The target was an inosine-uridine preferring nucleoside hydrolase from Bacillaceae.

Target sequence: MALPLILYGKDAYKDVNAFYLMGGAFLVPGNVTPEAEANFYADPIAADSVLEKEKNIYLFPLNVTNKAIIRPETINFIANNTQSPFKDLIKPAYDYYYEAYQKLVPGIQGAPLHDVLVLSVLTNPDLVKYVKRRVRIEQFGKAKGKSIADFRPKPEQEVPETLDDNIAMELDVERFVIDFMEVFLSQENQK

Starting minibinder: MEKQLDLDDDDDDDDFDEEMIEAIREMLDEMKEDKPGDPEYQESVLAQIVLYLIKRKLRKRRR

Backbone model:
Amino acid sequence: MALPLILYGKDAYKDVNAFYLMGGAFLVPGNVTPEAEANFYADPIAADSVLEKEKNIYLFPLNVTNKAIIRPETINFIANNTQSPFKDLIKPAYDYYYEAYQKLVPGIQGAPLHDVLVLSVLTNPDLVKYVKRRVRIEQFGKAKGKSIADFRPKPEQEVPETLDDNIAMELDVERFVIDFMEVFLSQENQK
Amino acid sequence: MEKQLDLDDDDDDDDFDEEMIEAIREMLDEMKEDKPGDPEYQESVLAQIVLYLIKRKLRKRRR
């Protein structure tokens, strides 16, 4: 079982520490069950505890990470044009992952890079747009691992807004691809 | 206690960590040998490469 990606670092807006989590699914199906996303399904009690206790959470769920697709043609271009010390690892690592994903989703045109999207936001916070909602994780039962937030128009709030989490809802896919390529092609990352 | 800090703008800040690069290469070899079916695990090598390079980029942005 892989643990959820949790990053602790400075907020993209400068003044506070933040938690960046890949997990959940909002307004789209889960992947490990009809309701649950795999990271939150794997340890829903831990995920819910982090969401309850920590402020300033940025959550990247399947509704955006499924869109963060890098095509094999993009990987080939990078591998042929980078002088990164990782030049000979990029394509083998991608191909191994993409082959597994093709078995899950026959006909998919490239691999979704769920965790890489979260990392890319560290360099460009404008890649995604957020809504702020209180998020909880169902810990038990048939909906175990389901991420829960209230998307009804103007629900009544029962808890302080300081417990709201930043839920990524939109992704600039074209910019993500450009930023991904720049990770490998920018001058500071050439040997 | 934490008061020392001197700024060593050594050119070595730009060197790549060969031990980390080899560790990442070993991760890929181990993953292929074990043939795991979990897509999240299989993304991890690419994610480690990107993490390394992004940390390097962010460090340089502070200059």
């Amino acid at each position: 079982m892989a643990l959820p990606l949790i990053l602790y670092g400075k907020d993209a807006y400068k003044d506070v520490n933040a938690f960046y989590l890949m997990g959940g699914a909002f307004l789209v199906p889960g992947n490990v069950t009809p309701e649950a996303e795999a990271n939150f399904y794997a340890d829903p009690i831990a995920a819910d505890s982090v969401l309850e206790k920590e402020k300033n959470i940025y959550l990247f769920p399947l509704n955006v990470t499924n869109k963060a697709i890098i095509r094999p043609e993009t990987i080939n271009f990078i591998a042929n044009n980078t002088q990164s010390p990782f030049k000979d690892l990029i394509k083998p690592a991608y191909d191994y992952y993409y082959e597994a994903y093709q078995k899950l989703v026959p006909g998919i045109q490239g691999a979704p890079l769920h965790d890489v999207l979260v990392l890319s936001v560290l360099t460009n916070p404008d890649l995604v747009k957020y809504v702020k909602r209180r998020v909880r994780i169902e810990q038990f039962g048939k909906a175990k691992g389901k991420s829960i937030a209230d998307f009804r128009p103007k629900p009544e709030q029962e808890v302080p807004e300081t417990l709201d989490d930043n839920i990524a809802m939109e992704l600039d896919v074209e910019r993500f691809v450009i930023d991904f390529m720049e990770v490998f092609l920018s001058q500071e990352n050439q040997k | 206690m934490e008061k020392q800090l001197d700024l060593d703008d050594d050119d070595d800040d730009d060197d790549f960590d060969e031990e980390m690069i080899e560790a990442i290469r070993e991760m890929l070899d181990e993953m292929k040998e074990d043939k795991p079916g979990d897509p999240e695990y299989q993304e991890s090598v690419l994610a480690q490469i990107v993490l390394y390079l992004i940390k390097r980029k962010l460090r340089k942005r502070r200059r």

All structures and effects described here were worked out by computation, and none was measured in an experiment.

The first mutant, V45I, was expected to hurt. Val45, in the binder's second helix, had rested against the target's Ala93. Isoleucine only grazed that residue despite being larger, and the binder shifted, with its loop residue Phe16 leaving the target. The extra methyl group may have been awkward to fit where the two helices met.

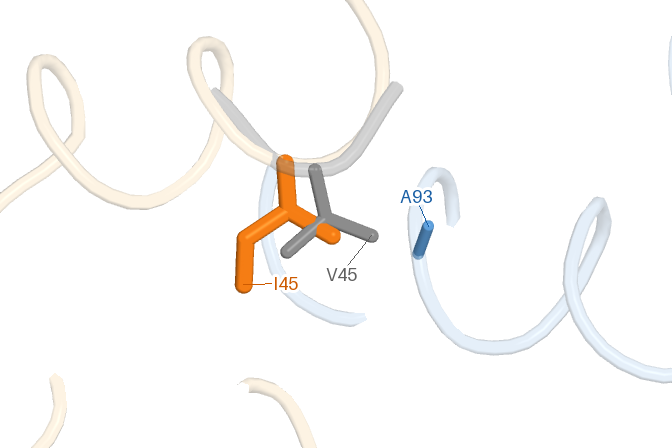
Close-up of V45I near the target's Ala93, with the old side chain gray, the new one orange and target residues blue. In every panel, a dashed line is a polar contact in that particular model; the description keeps to bonds found in a majority of the models.

Q42T was expected to make little difference. Threonine lay against the target's Tyr96 and Tyr97 just as glutamine had, while the binder's Pro39 picked up Tyr97 and Ala100. Apparently a shorter polar side chain could cover these rings about as well. The starting design remained the running best.

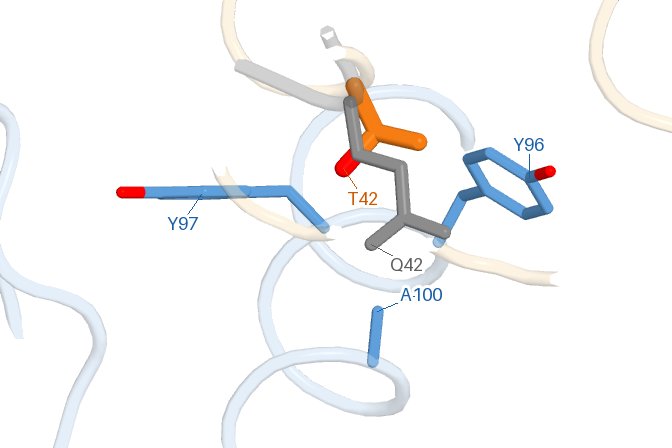
Q42T with the target's Tyr96, Tyr97 and Ala100.

Together, D38P/R56Q/L58R were expected to hurt. Binder position 38, in a loop, had no lasting contact with the target either way. Gln56 lacked the hydrogen bond that arginine had made to the backbone of the target's Glu188, and Arg58 traded leucine's packing on the target's Thr123 for a salt bridge with Asp11. An exposed salt bridge often gains little over contact with water, so it may not have covered the losses, though the changes could not be judged separately.

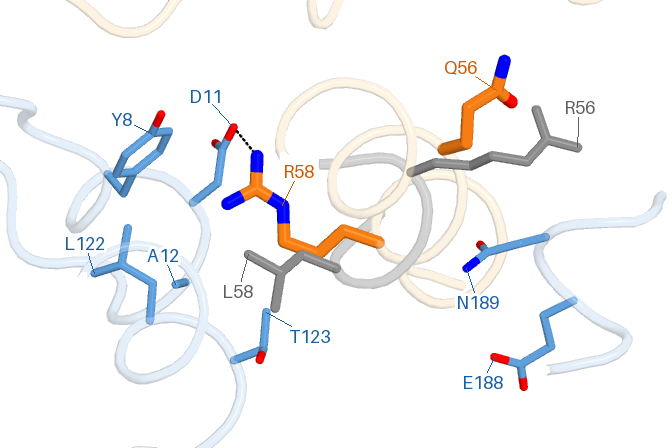
L58R and R56Q, with target residues including Asp11, Thr123 and Glu188.

L46H was expected to hurt badly. Leu46, in the binder's second helix, had sat among the target's Ala93, Tyr94 and Leu113. Histidine kept those neighbors, added Tyr97 and even hydrogen bonded to the backbone of Tyr94. However, the binder moved, and its Glu43 lost a hydrogen bond to the backbone of the target's Val116 while finding other partners. The likely problem was a flat, polar ring in a greasy site suited to leucine. Burying polar atoms has a cost that new contacts do not necessarily repay.

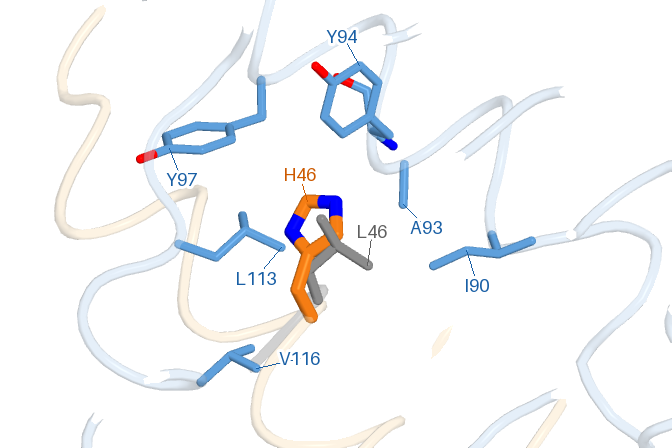
L46H among the target's Ile90, Ala93, Tyr94, Tyr97, Leu113 and Val116.

The mutant E43R/I54K/L58Y was also expected to hurt. The binder's Glu43 had hydrogen bonded to the backbone of the target's His114, Asp115 and Val116. Its closeness to the like charge of Asp115 might seem to invite arginine, but in the shifted complex Arg43 lost that whole site and merely brushed the target's Leu3 and Pro4. Lys54 kept isoleucine's contacts with the target's Leu119 and Val183, hydrogen bonded to Thr123 and paired with Asp179, while Tyr58 lost its hold on Thr123.

A carboxylate can accept hydrogen bonds from backbone NH groups and arginine cannot, which made position 43 a plausible culprit, although it was never changed alone.

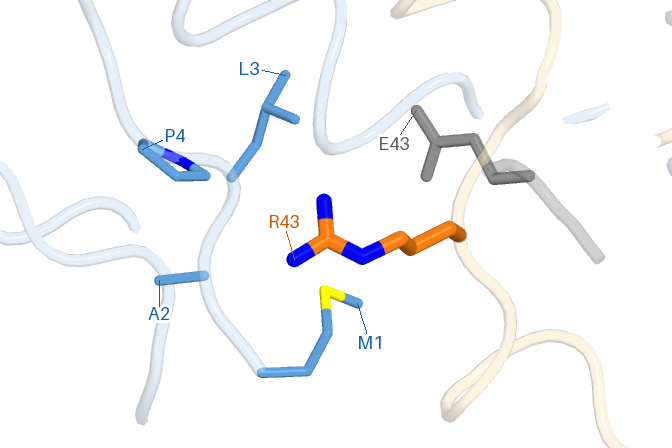
E43R near the target's Met1, Ala2, Leu3 and Pro4, with the old binder laid onto the new pose.

P39I was expected to help. At the start of the binder's second helix, proline had touched the target's Tyr101 and Leu104. Isoleucine kept both and extended to Tyr97 and Ala100, so its branched hydrocarbon side chain probably covered this aromatic and aliphatic patch more fully. Elsewhere, the binder's Phe16 let go, while Met20 settled against the target's Phe86, and Ile21 and Ile24 against Leu89. This mutant became the running best, and the following ones were built on it.

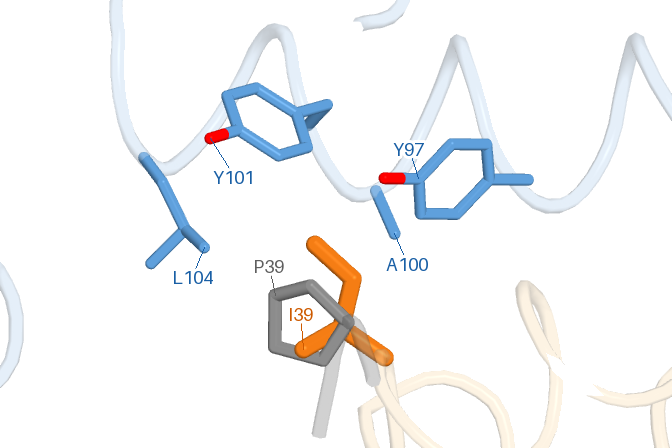
P39I with the target's Tyr97, Ala100, Tyr101 and Leu104.

Adding L7N/I24H/Q42L was expected to hurt. Position 7, in the binder's leading loop, stayed clear of the target. In the first helix, His24 touched the target's Phe86 where isoleucine had touched Leu89, and the contacts from the binder's Met20 and Ile21 to those residues disappeared. Leu42 reached the target's Tyr96 as well as Tyr97. Putting polar histidine against a hydrophobic surface may have outweighed that gain, but the blame could not be pinned on one change.

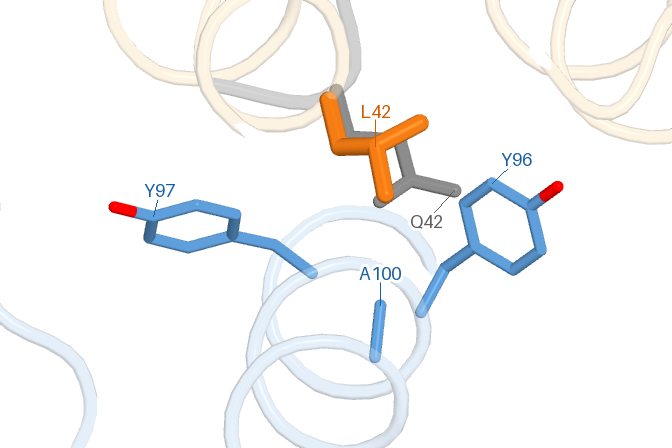
Q42L beside the target's Tyr96, Tyr97 and Ala100.

For Q42I/I49T/K57L, too, the changes were expected to hurt. The binder's Ile42 added the target's Tyr96 to its Tyr97 contact, and Leu57 kept lysine's contact with Glu188 but not with Ser186. Thr49 still touched the target's Phe86 and Phe184, now offering them a smaller side chain with a hydroxyl group. Poorer hydrophobic packing between those rings was a reasonable explanation, though an unproven one.

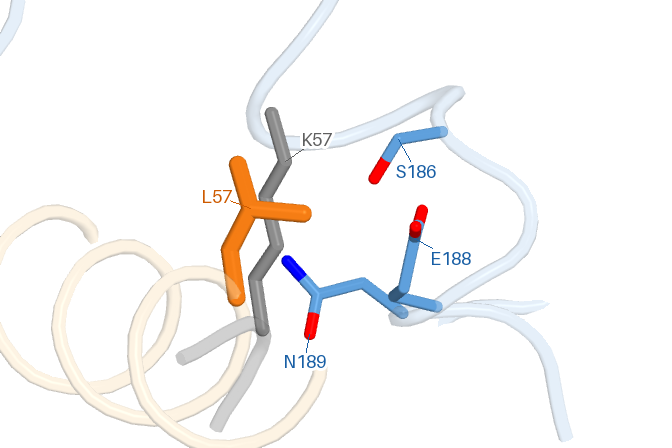
K57L near the target's Ser186, Glu188 and Asn189.

K3F was expected to have no real effect. Lys3, near the tip of the binder's leading loop, had no stable partner, whereas phenylalanine lay against the target's Leu5. An isolated contact from a probably flexible tail seemed to be worth little, and the change was not kept.

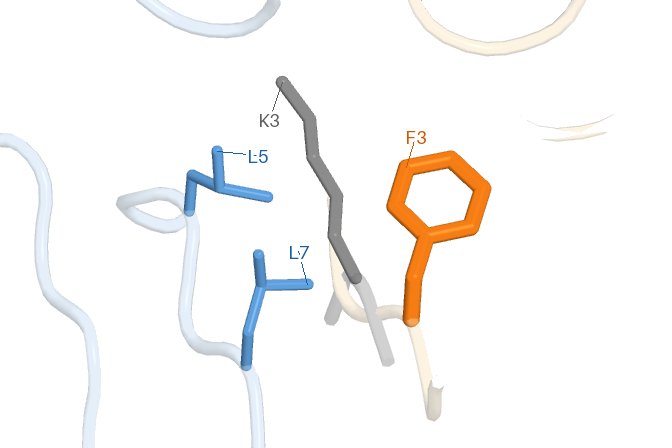
K3F near the target's Leu5 and Leu7, with the old binder laid onto the new pose.

With K3F/L28F/R56M, the expected result was again about level with the running best. This time the binder's Phe3 found no regular partner. Phe28, in the first helix, kept leucine's contacts with the target's Pro92 and Ala93 and added Leu89. Met56 only skimmed the target's Asn189, giving up arginine's packing on Pro85 and its hydrogen bonds to Asn189 and the Glu188 backbone. A gain at 28 might have offset a loss at 56, or neither may have mattered much.

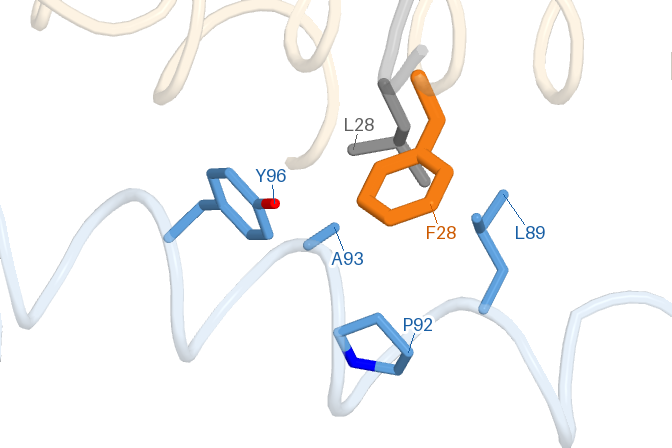
L28F with the target's Leu89, Pro92, Ala93 and Tyr96.

M1R was expected neither to help nor to hurt. The binder's first residue had only a glancing contact with the target's Ala2 as methionine and nothing persistent as arginine, so there was little to gain or lose.

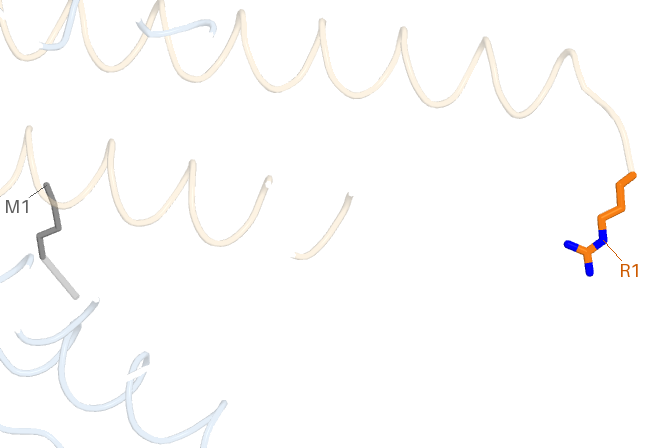
M1R with the old binder laid onto the new pose and no target residue close enough to draw.

Little change was expected from K60Q. Near the end of the binder's second helix, glutamine leaned on the target's Glu188 as lysine had. The lysine had formed no salt bridge there, which may be why its charge was dispensable.

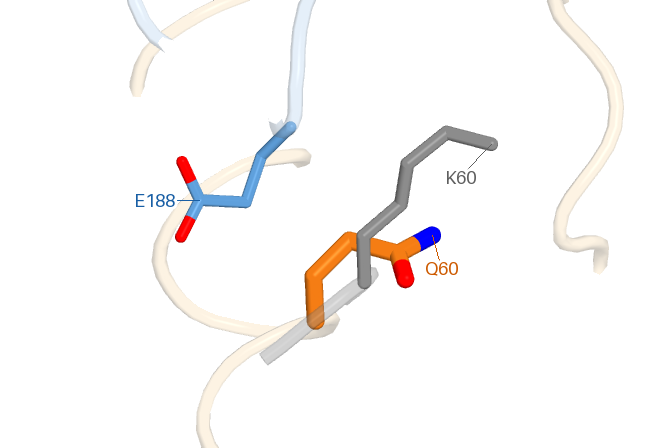
K60Q next to the target's Glu188.

L53F was expected to leave things much as they were. The binder's Leu53 had packed against the target's Phe86, Val183, Phe184 and Asn189, with a hydrogen bond from its backbone to Asn189. Phenylalanine gained Pro85 but lost Phe184 and that bond as the binder shifted. The site seemed to accept a larger hydrophobic residue without rewarding it, and leucine stayed.

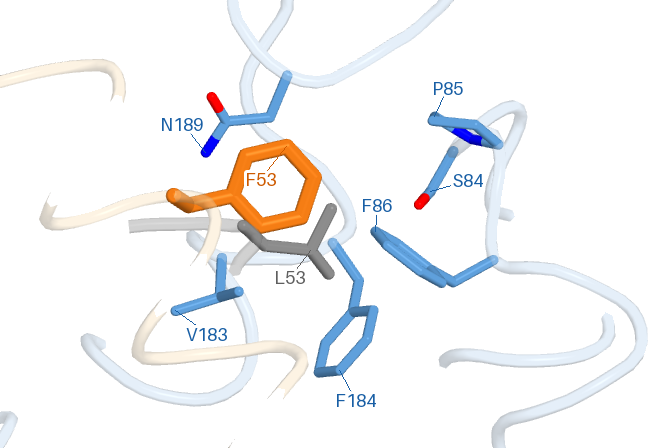
L53F among the target's Ser84, Pro85, Phe86, Val183, Phe184 and Asn189.

The combination Y41M/A47I/K57L was expected to help. Binder position 41 made no sustained contact as either residue. Ala47 had hardly reached the target's Asp115, Val116 and Leu119, whereas isoleucine packed properly against Asp115. Leu57 gave up the target's Ser186, kept Glu188 and gained Val183 and Asn189. The binder's Phe16 also returned to the target's Pro85, Asn189 and Gln190, while some first-helix contacts faded.

Fuller packing along the second helix probably contributed, but no single change could be credited. K57L had already appeared in a poorer mutant, where it did not reach Val183, so its value may have depended on its neighbors. All three changes joined P39I in the running best.

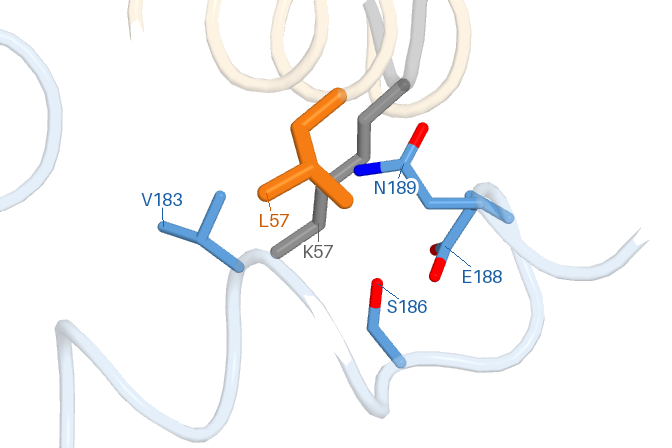
K57L with the target's Val183, Ser186, Glu188 and Asn189.

On that background, K60H was expected to be roughly neutral. Histidine kept the contact with the target's Glu188, although the binder's neighboring Arg61 lost its own. As with glutamine earlier, this peripheral position seemed indifferent to the swap.

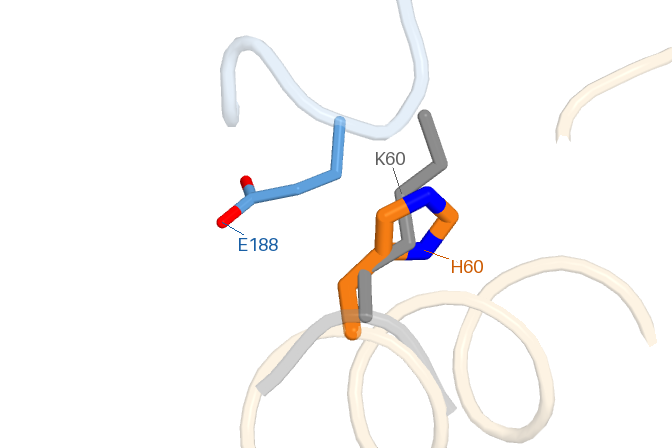
K60H next to the target's Glu188.

Q42E/R56K/L57M was expected to hurt. The binder's Glu42 stayed on the target's Tyr96, now bringing a charge to it. Lys56 lost arginine's hydrogen bond to the backbone of the target's Glu188, and Met57 kept Glu188 but lost Val183 and Asn189. A looser grip on the target's C-terminal region was a possible cause. Since an earlier mutant had lost Arg56 with no net cost, that hydrogen bond alone was an uncertain explanation.

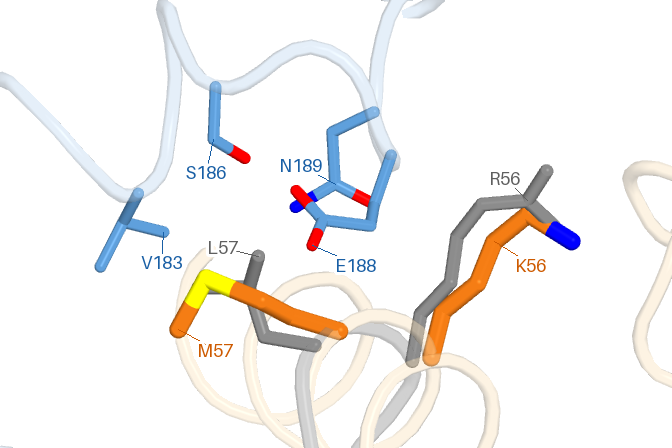
L57M and R56K near the target's Val183, Ser186, Glu188 and Asn189.

The best design overall carried P39I/Y41M/A47I/K57L. It was predicted to be far better than the start, with a confidently modelled interface.

Final sequence: MEKQLDLDDDDDDDDFDEEMIEAIREMLDEMKEDKPGDIEMQESVLIQIVLYLIKRLLRKRRR

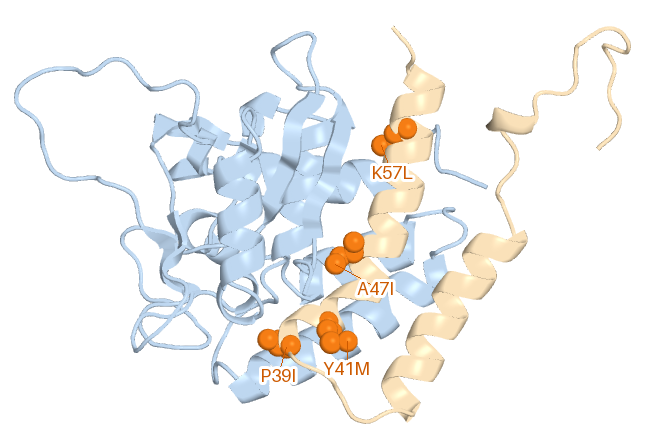
The whole final complex, with the target pale blue, the binder pale orange and the side chains that differ from the start as orange spheres.

For this target, the predictions favored a second helix with a well-fitted aliphatic face. That meant isoleucine at binder position 39 against the target's Tyr97, Ala100, Tyr101 and Leu104, valine rather than isoleucine at 45 against Ala93, and above all leucine rather than histidine at 46. The face continued through the binder's Ile49, Val50, Leu53 and Ile54, which covered the target's Phe86, Leu119, Val183 and Phe184. Ile47 and Leu57 were favored as part of a group. From the first helix, Ile21, Ile24 and Leu28 covered the target surface from Pro85 to Tyr96.

The main polar anchor appeared to be the binder's Glu43, bonded to the target backbone from His114 to Val116 despite the nearby charge of Asp115. Arg56 added a less clearly needed bond to the Glu188 backbone. Binder positions 1, 3 and 60 tolerated the changes tried, and 42 accepted threonine. The predictions argued against polar residues on the hydrophobic face, most clearly at 46 and more tentatively at 24, 49 and 54, and against mutants that reversed the charge at 43 or gave up existing packing for a new salt bridge.